# Side-chain edits to a minibinder against an invasion associated locus B family protein

A loop tryptophan, set just before a helix bearing both acidic and basic side chains, marked the site studied here. The target was an invasion associated locus B family protein from Erythrobacteraceae, possibly a single domain of it, and the binder was an 81-residue helical miniprotein. All structures and outcomes came from computational prediction, and no binding was measured.

Target sequence: MKPIYLQVTAAIAAGLGLSASAACAQQPATQPPQQTAAPDDMSWNDAPQTKGDWVYRTAGSESFAEFHSPTREMLFQMNCTADRQIFIAAASSTLAEGAITIRTETQARTLSAAAREGWRVAVLRPSDPLLDAMAITKGRFAVEMAGQPSLYLPAWAEVTRVIEDCR

Starting binder sequence: GAAELFARVEAAAERFAADYEPEGVTDEEEDRYVDEVAAIIRRLKTRKERSDAKFMAFQILPPRLGKEEAQDFFLGLMFAL

A model of the two together, with the target as the first chain:
């Protein structure tokens, strides 16, 4: 499977080449320092873990930690790119652009995300401390996007592995 | 060489799983296994080999312990290394 950040939405671009050019300028910026303190509300910790499993795989010089539902649909992906950036992608039920909020035991961070045909995609530097918080959080981390149910993903070794690949 | 060290990591992880399987182990027992596996992994020469070996040790465990317990062991390795 190709990295999601390379899935440029071509479905509409055929008649609107200039729009595709604007979409091709979708270089996710380095996330601004937007530190949202961990919510004082711990209710997300009680939410049921999202059913599914992590799959770790490589393709060329890139590696991936992919979270798949029991029916094998990919819901979330972390990708160490050839350029050593960490891309995260969350399945989105809408085409609307928006943010991805990642929530761990120690911090919550709202990330600017680009829309990619069925996905929201954000980029993190490999050294970003959010990645460490995701990897070592007890139990799970949450992936929240407005207007759809949150994901509560187990912080398992595949998450750590893809981060280590990038560092 | 590296292949021998990988085989030793695998064998140590399997012994941990075997001891765990009946009723689990105490935290102290688990720490001893973590330290044993970490000591073997430290003998690998490259960062990639050590990452590979640590991940292999994790992958052996879920079929026998469940993933949450395997993750606790993996975190132990992560902090020991």
């Amino acid at each position: 499977m190709k990295p999601i950040y390379l899935q440029v939405t071509a479905a509409i671009a055929a008649g609107l080449g200039l729009s595709a050019s604007a979409a091709c300028a979708q270089q996710p910026a380095t996330q601004p320092p937007q530190q949202t303190a961990a919510p004082d509300d711990m209710s997300w910790n009680d939410a049921p873990q999202t059913k599914g499993d992590w799959v770790y795989r490589t393709a060329g010089s890139e590696s991936f930690a992919e979270f798949h539902s029991p029916t094998r649909e990919m819901l979330f992906q972390m990708n160490c790119t050839a350029d050593r950036q960490i891309f995260i992608a969350a399945a989105s039920s809408t085409l609307a652009e928006g943010a991805i909020t990642i929530r761990t035991e120690t911090q919550a961070r709202t990330l600017s995300a680009a829309a990619r045909e069925g996905w929201r995609v954000a980029v993190l530097r490999p050294s970003d401390p959010l990645l460490d918080a995701m990897a070592i959080t007890k139990g799970r981390f949450a992936v929240e996007m407005a207007g759809q149910p949150s994901l509560y993903l187990p912080a398992w070794a595949e998450v750590t592995r893809v981060i280590e690949d990038c560092r | 060489g590296a292949a021998e060290l990988f085989a030793r990591v695998e064998a140590a992880a399997e012994r941990f799983a075997a001891d765990y399987e009946p009723e689990g182990v105490t935290d102290e027992e688990e720490d001893r296994y973590v330290d044993e596996v970490a000591a073997i992994i430290r003998r690998l020469k490259t960062r990639k080999e050590r990452s590979d070996a640590k991940f292999m040790a994790f992958q052996i465990l879920p079929p026998r312990l469940g993933k949450e317990e395997a993750q606790d062991f993996f975190l132990g390795l992560m902090f020991a290394l």

The binder's third and fourth helices faced the target's Trp156, its helix from Ala157 to Asp165, and a strand carrying Asp53, Trp54 and Tyr56. Each variant was made from, and compared with, the working design, meaning the best design up to that point. All edits were in the binder.

## Lysine 67 to glutamine and phenylalanine 79 to leucine

This pair was predicted to be very harmful, and no reliable complex was modelled. Binder Lys67 had lain against target Asp53 and Trp156 and formed a salt bridge with the aspartate, which neutral glutamine cannot do. Binder Phe79 had no consistent target contact. The lost charge was the likelier cause, although the edits were not separated.

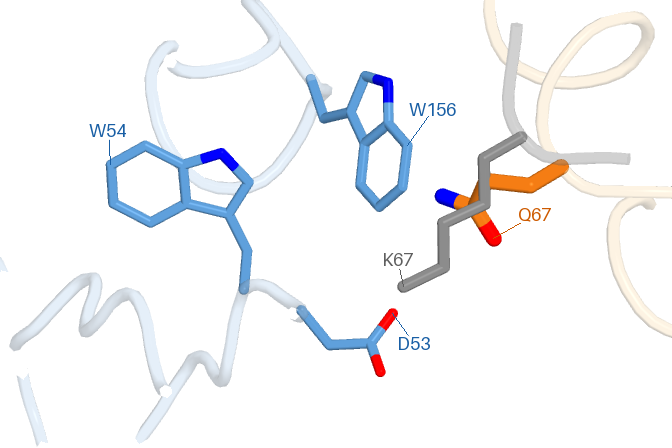
Lysine 67 to glutamine near target Asp53, Trp54 and Trp156, with the old side chain gray, the new one orange and target residues blue. The close-ups each come from a single predicted structure, whose polar contacts are dashed; the text goes by what most predictions agree on, which may be fewer bonds.

## Aspartate 52 to glutamine, phenylalanine 74 to leucine and methionine 78 to histidine

Prediction marked these edits as severely harmful, leaving the binder's placement uncertain. Binder Asp52 had paired with target Arg161, Phe74 had covered target Ala157 and Thr160, and Met78 had also rested on Thr160. The variant removed a charge, shrank a hydrophobic side chain and made another more polar, and any of these could have mattered.

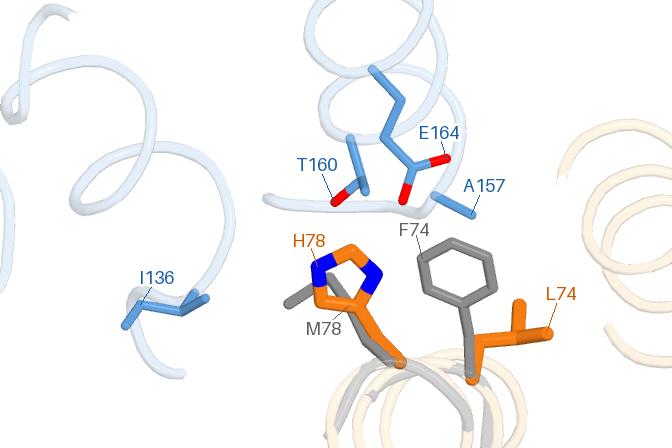
Methionine 78 to histidine and phenylalanine 74 to leucine, laid onto the earlier pose beside target Ile136, Ala157, Thr160 and Glu164.

## Lysine 48 to leucine

This edit was predicted to be strongly harmful. Binder Lys48 had sat close to target Arg161, so removing one of the like charges might have been expected to relieve repulsion. Instead, the variant had no dependable binding pose, a result the contacts did not explain.

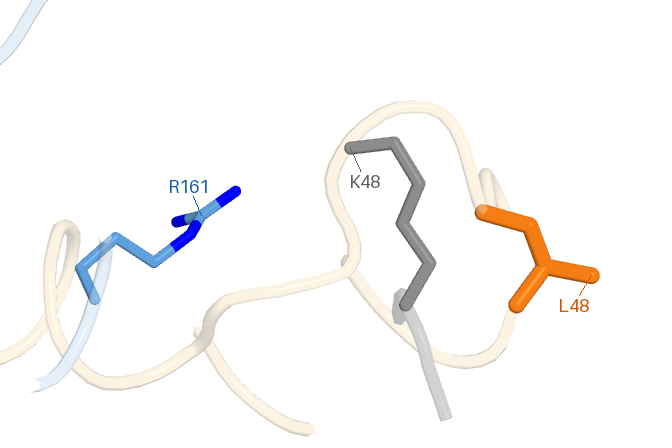
Lysine 48 to leucine, overlaid on the earlier pose next to target Arg161.

## Lysine 54 to glutamate, phenylalanine 55 to leucine and methionine 78 to lysine

The predicted effect was very harmful, with no trustworthy complex. Binder Lys54 had formed a salt bridge with target Glu164, so glutamate would bring like charges together. Leucine offered less surface than binder Phe55, which had spanned target Tyr56, Ala157, Glu158 and Arg161, and lysine introduced a charge where Met78 had met target Thr160. The individual costs were unresolved.

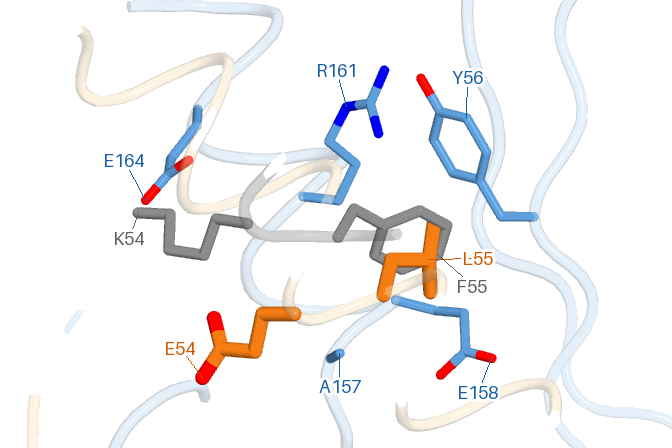
Phenylalanine 55 to leucine and lysine 54 to glutamate, with target Tyr56, Ala157, Glu158, Arg161 and Glu164.

## Phenylalanine 58 to leucine

Although it preserved hydrophobic character, this edit was predicted to be highly harmful, and no convincing pose remained. Binder Phe58 had packed against target Ala157. Alanine projects little from a helix, and the longer, flatter ring may have been needed to cover it.

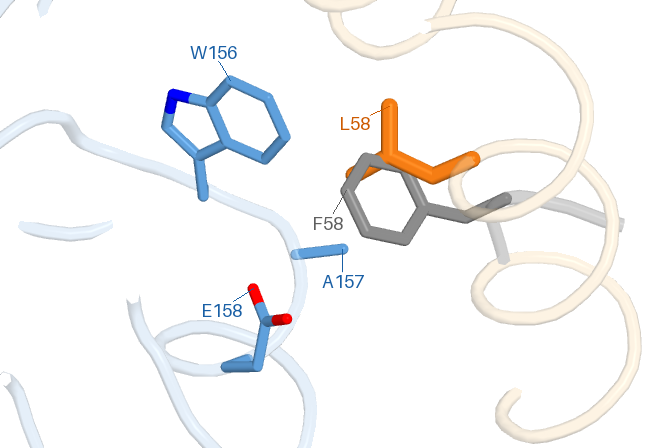
Phenylalanine 58 to leucine beside target Trp156, Ala157 and Glu158.

## Lysine 67 to leucine

Leucine here was predicted to be very harmful, and the binder could not be placed with confidence. Lysine can lay its hydrocarbon stem on target Trp156 while its charged tip reaches target Asp53. Leucine supplies only hydrocarbon, so the result suggested that packing alone was insufficient.

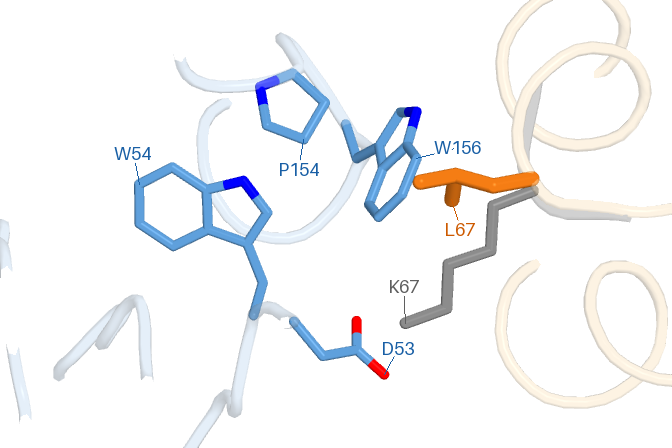
Lysine 67 to leucine, superimposed on the earlier pose with target Asp53, Trp54, Pro154 and Trp156.

## Glutamine 71 to asparagine

This edit was predicted to be helpful, and the variant became the working design. Binder Gln71 had packed against target Trp156 and hydrogen-bonded to the backbone of Ala155 and Ala157. Asn71 kept the packing and the bond to Ala157. Binder Lys67 stopped resting on target Asp53 and now paired with Glu158.

The gain was therefore not evident from the contacts. The shorter amide, with less flexibility to lose on binding, may have fitted the loop more easily.

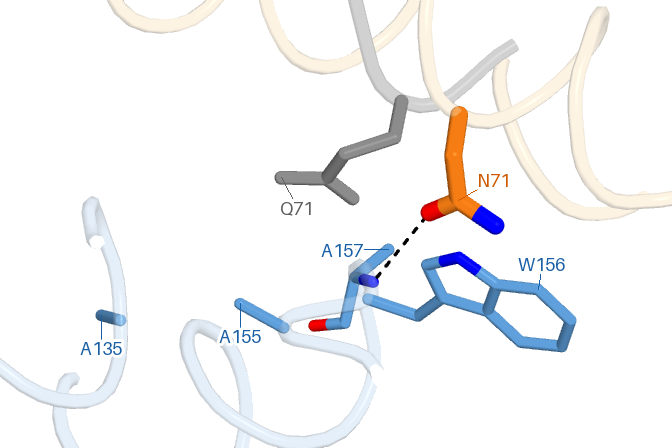
Glutamine 71 to asparagine near target Ala135, Ala155, Trp156 and Ala157.

## Phenylalanine 58 to tyrosine, lysine 67 to leucine and asparagine 71 to glutamine

Together these were predicted to be severely harmful, and no reliable pose emerged. The variant added a hydroxyl to binder Phe58, which had lain on target Ala157 and Glu158, removed the Lys67 salt bridge to target Glu158, and restored the longer amide beside target Trp156. The last two edits were already disfavored, so the effect of tyrosine could not be judged.

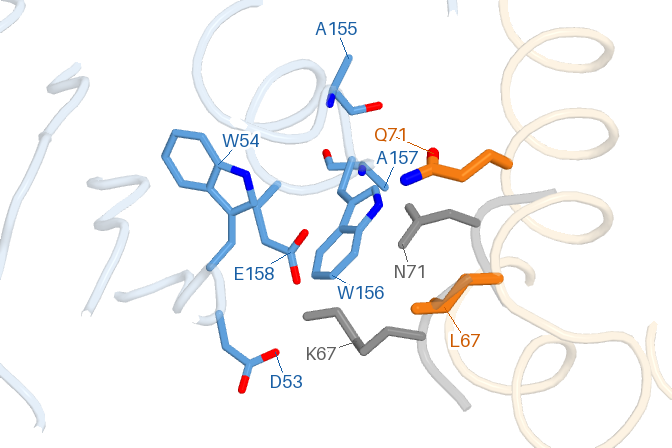
Asparagine 71 to glutamine and lysine 67 to leucine, with target Asp53, Trp54 and Ala155 through Glu158.

## Lysine 67 to isoleucine

The prediction for isoleucine was strongly harmful, with the complex left uncertain. Binder Lys67 had contacted target Trp156 and paired with Glu158. A short, branched, uncharged side chain could not serve both roles, which again pointed to a need for reach and positive charge.

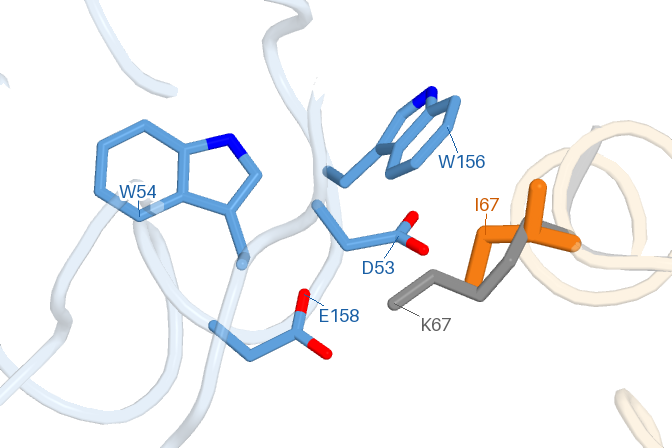
Lysine 67 to isoleucine, laid onto the earlier pose near target Asp53, Trp54, Trp156 and Glu158.

## Methionine 78 to tyrosine

This edit was predicted to be harmful, though the complex persisted. Binder Tyr78 packed against target Ile136 and Thr160, as methionine had, and binder Arg47 gained a hydrogen bond to the backbone of target Arg167. These contacts gave no clear reason for the decline, but a rigid ring may have fitted less well than flexible methionine.

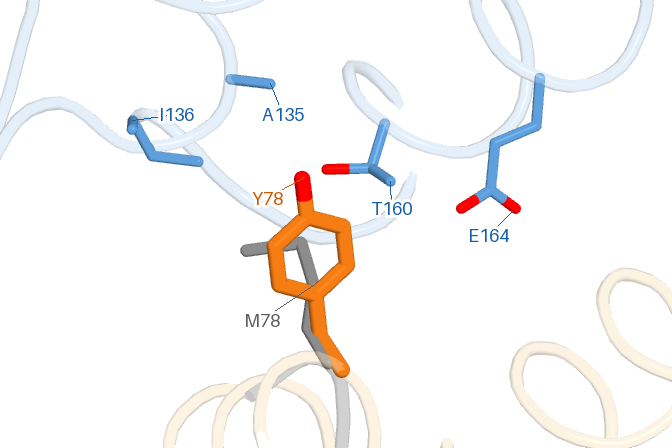
Methionine 78 to tyrosine beside target Ala135, Ile136, Thr160 and Glu164.

## Phenylalanine 55 to methionine

Methionine at this position was predicted to be very harmful and gave no dependable pose. The ring of binder Phe55 had lain across target Tyr56, Ala157, Glu158 and Arg161. Those aromatic and aliphatic surfaces probably suited a broad, flat partner better than a narrow, flexible chain.

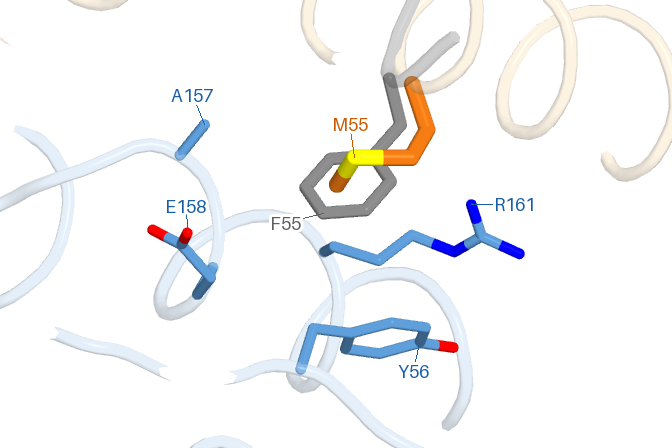
Phenylalanine 55 to methionine, with target Tyr56, Ala157, Glu158 and Arg161.

## Serine 51 to leucine and leucine 75 to methionine

This pair was predicted to be helpful and was carried into the working design alongside Asn71. Binder Ser51 had hydrogen-bonded to target Glu164, whereas Leu51 packed against Arg161 and Glu164, whose hydrocarbon stems can accept a nonpolar neighbor. Binder Met75 grazed target Ile136 and Thr160, where leucine had made no lasting contact. The salt bridge to target Glu164 passed from binder Lys54 to Arg47. Added packing plausibly contributed, but neither edit was tested alone.

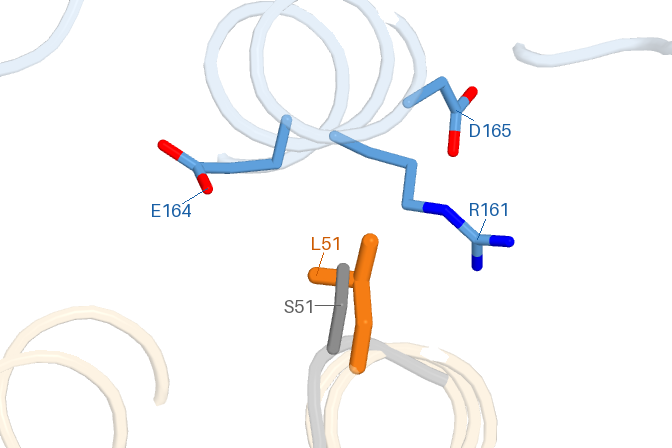
Serine 51 to leucine near target Arg161, Glu164 and Asp165.

## Alanine 3 to arginine, proline 22 to glutamate and proline 62 to alanine

These edits were predicted to be helpful, and all three joined the working design. Positions 3 and 22, in the binder's first helix, and 62, in its third, had no persistent target contact before or after. Binder Lys67, however, regained its packing against target Asp53 and added a hydrogen bond to the backbone of Trp54. Replacing prolines, which disrupt helical hydrogen bonding, may have steadied the scaffold, but no single edit could be credited.

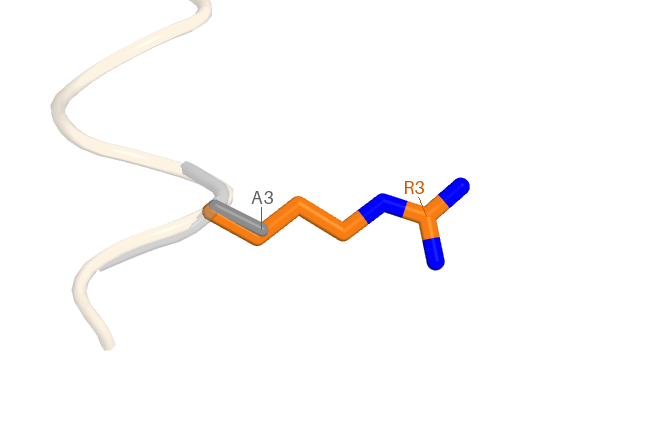
Alanine 3 to arginine, with no target residue close enough to be drawn.

## Phenylalanine 55 to methionine, lysine 67 to leucine and glutamate 68 to glutamine

The combination was predicted to be highly harmful, although a complex was still modelled. Binder Met55 retained target Ala157, Glu158 and Arg161 but lost Tyr56. Binder Leu67 touched only target Trp156, forfeiting the salt bridges to Asp53 and Glu158 and the bond to Trp54. Binder Phe58 also lost contact with target Glu158. Gln68 packed against target Trp156, which glutamate had only brushed, but this apparently did not offset the losses.

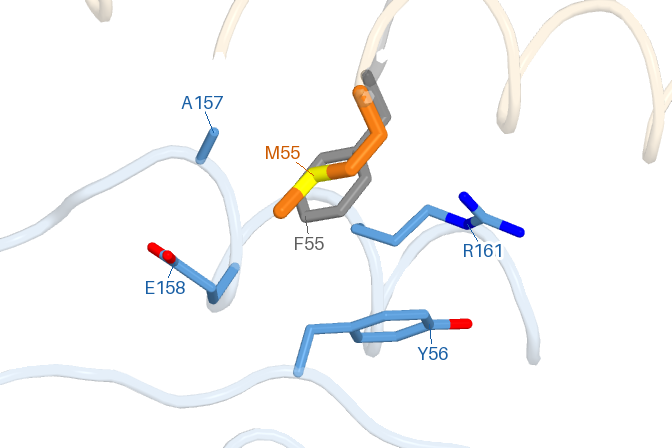
Phenylalanine 55 to methionine among target Tyr56, Ala157, Glu158 and Arg161.

## Arginine 47 to tyrosine, aspartate 52 to tyrosine and lysine 67 to tryptophan

These aromatic replacements were predicted to be severely harmful, leaving no credible pose. Binder Arg47 had engaged both the side chain and backbone of target Glu164, Asp52 had paired with target Arg161, and Lys67 with target Asp53 and Glu158. Neutral rings could replace none of these salt bridges and may also have crowded the interface.

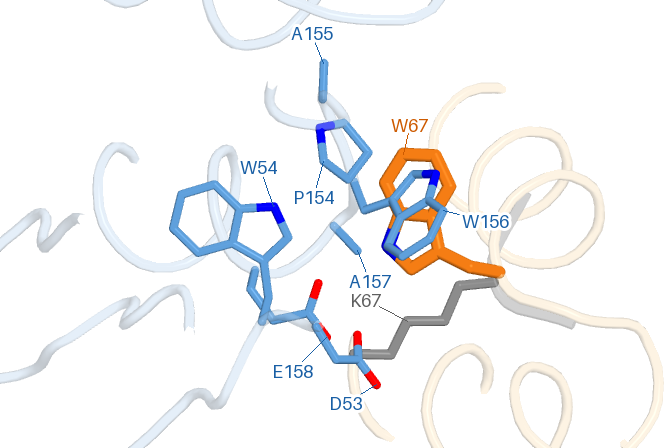
Lysine 67 to tryptophan, overlaid on the earlier pose with target Asp53, Trp54 and Pro154 through Glu158.

## The final design

The best design carried Arg3, Glu22, Leu51, Ala62, Asn71 and Met75. It was predicted to be a large improvement on the start, with a confidently modelled interface in which binder Asn71 hydrogen-bonded to the backbone of both target Ala155 and Ala157.

Final binder sequence: GARELFARVEAAAERFAADYEEEGVTDEEEDRYVDEVAAIIRRLKTRKERLDAKFMAFQILAPRLGKEEANDFFMGLMFAL

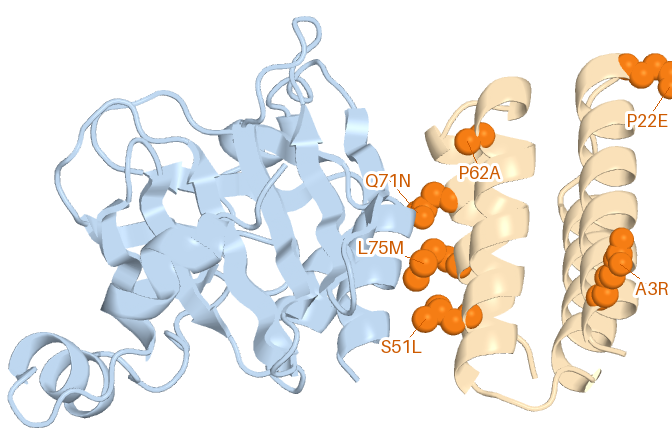
The whole final complex, with the target pale blue, the binder pale orange and side chains that differ from the start as orange spheres.

## What the predictions favored at this site

The predictions favored an aromatic center, with binder Phe55 across target Tyr56, Ala157, Glu158 and Arg161, and Phe58 over Ala157. Beside target Trp156, they favored long, positive Lys67, able to reach the target's Asp53 and Glu158, and the short amide of Asn71 against the target backbone. Methionine was preferred to tyrosine at binder position 78, near target Thr160.

Binder Arg47 and Asp52 complemented target Glu164 and Arg161, while Leu51 and Phe74 added nonpolar packing, though these positions were changed only in combinations. The predictions argued against uncharged residues at binder position 67, smaller nonaromatic ones at 55 and 58, and leucine in place of Lys48, despite that lysine's apparent charge mismatch.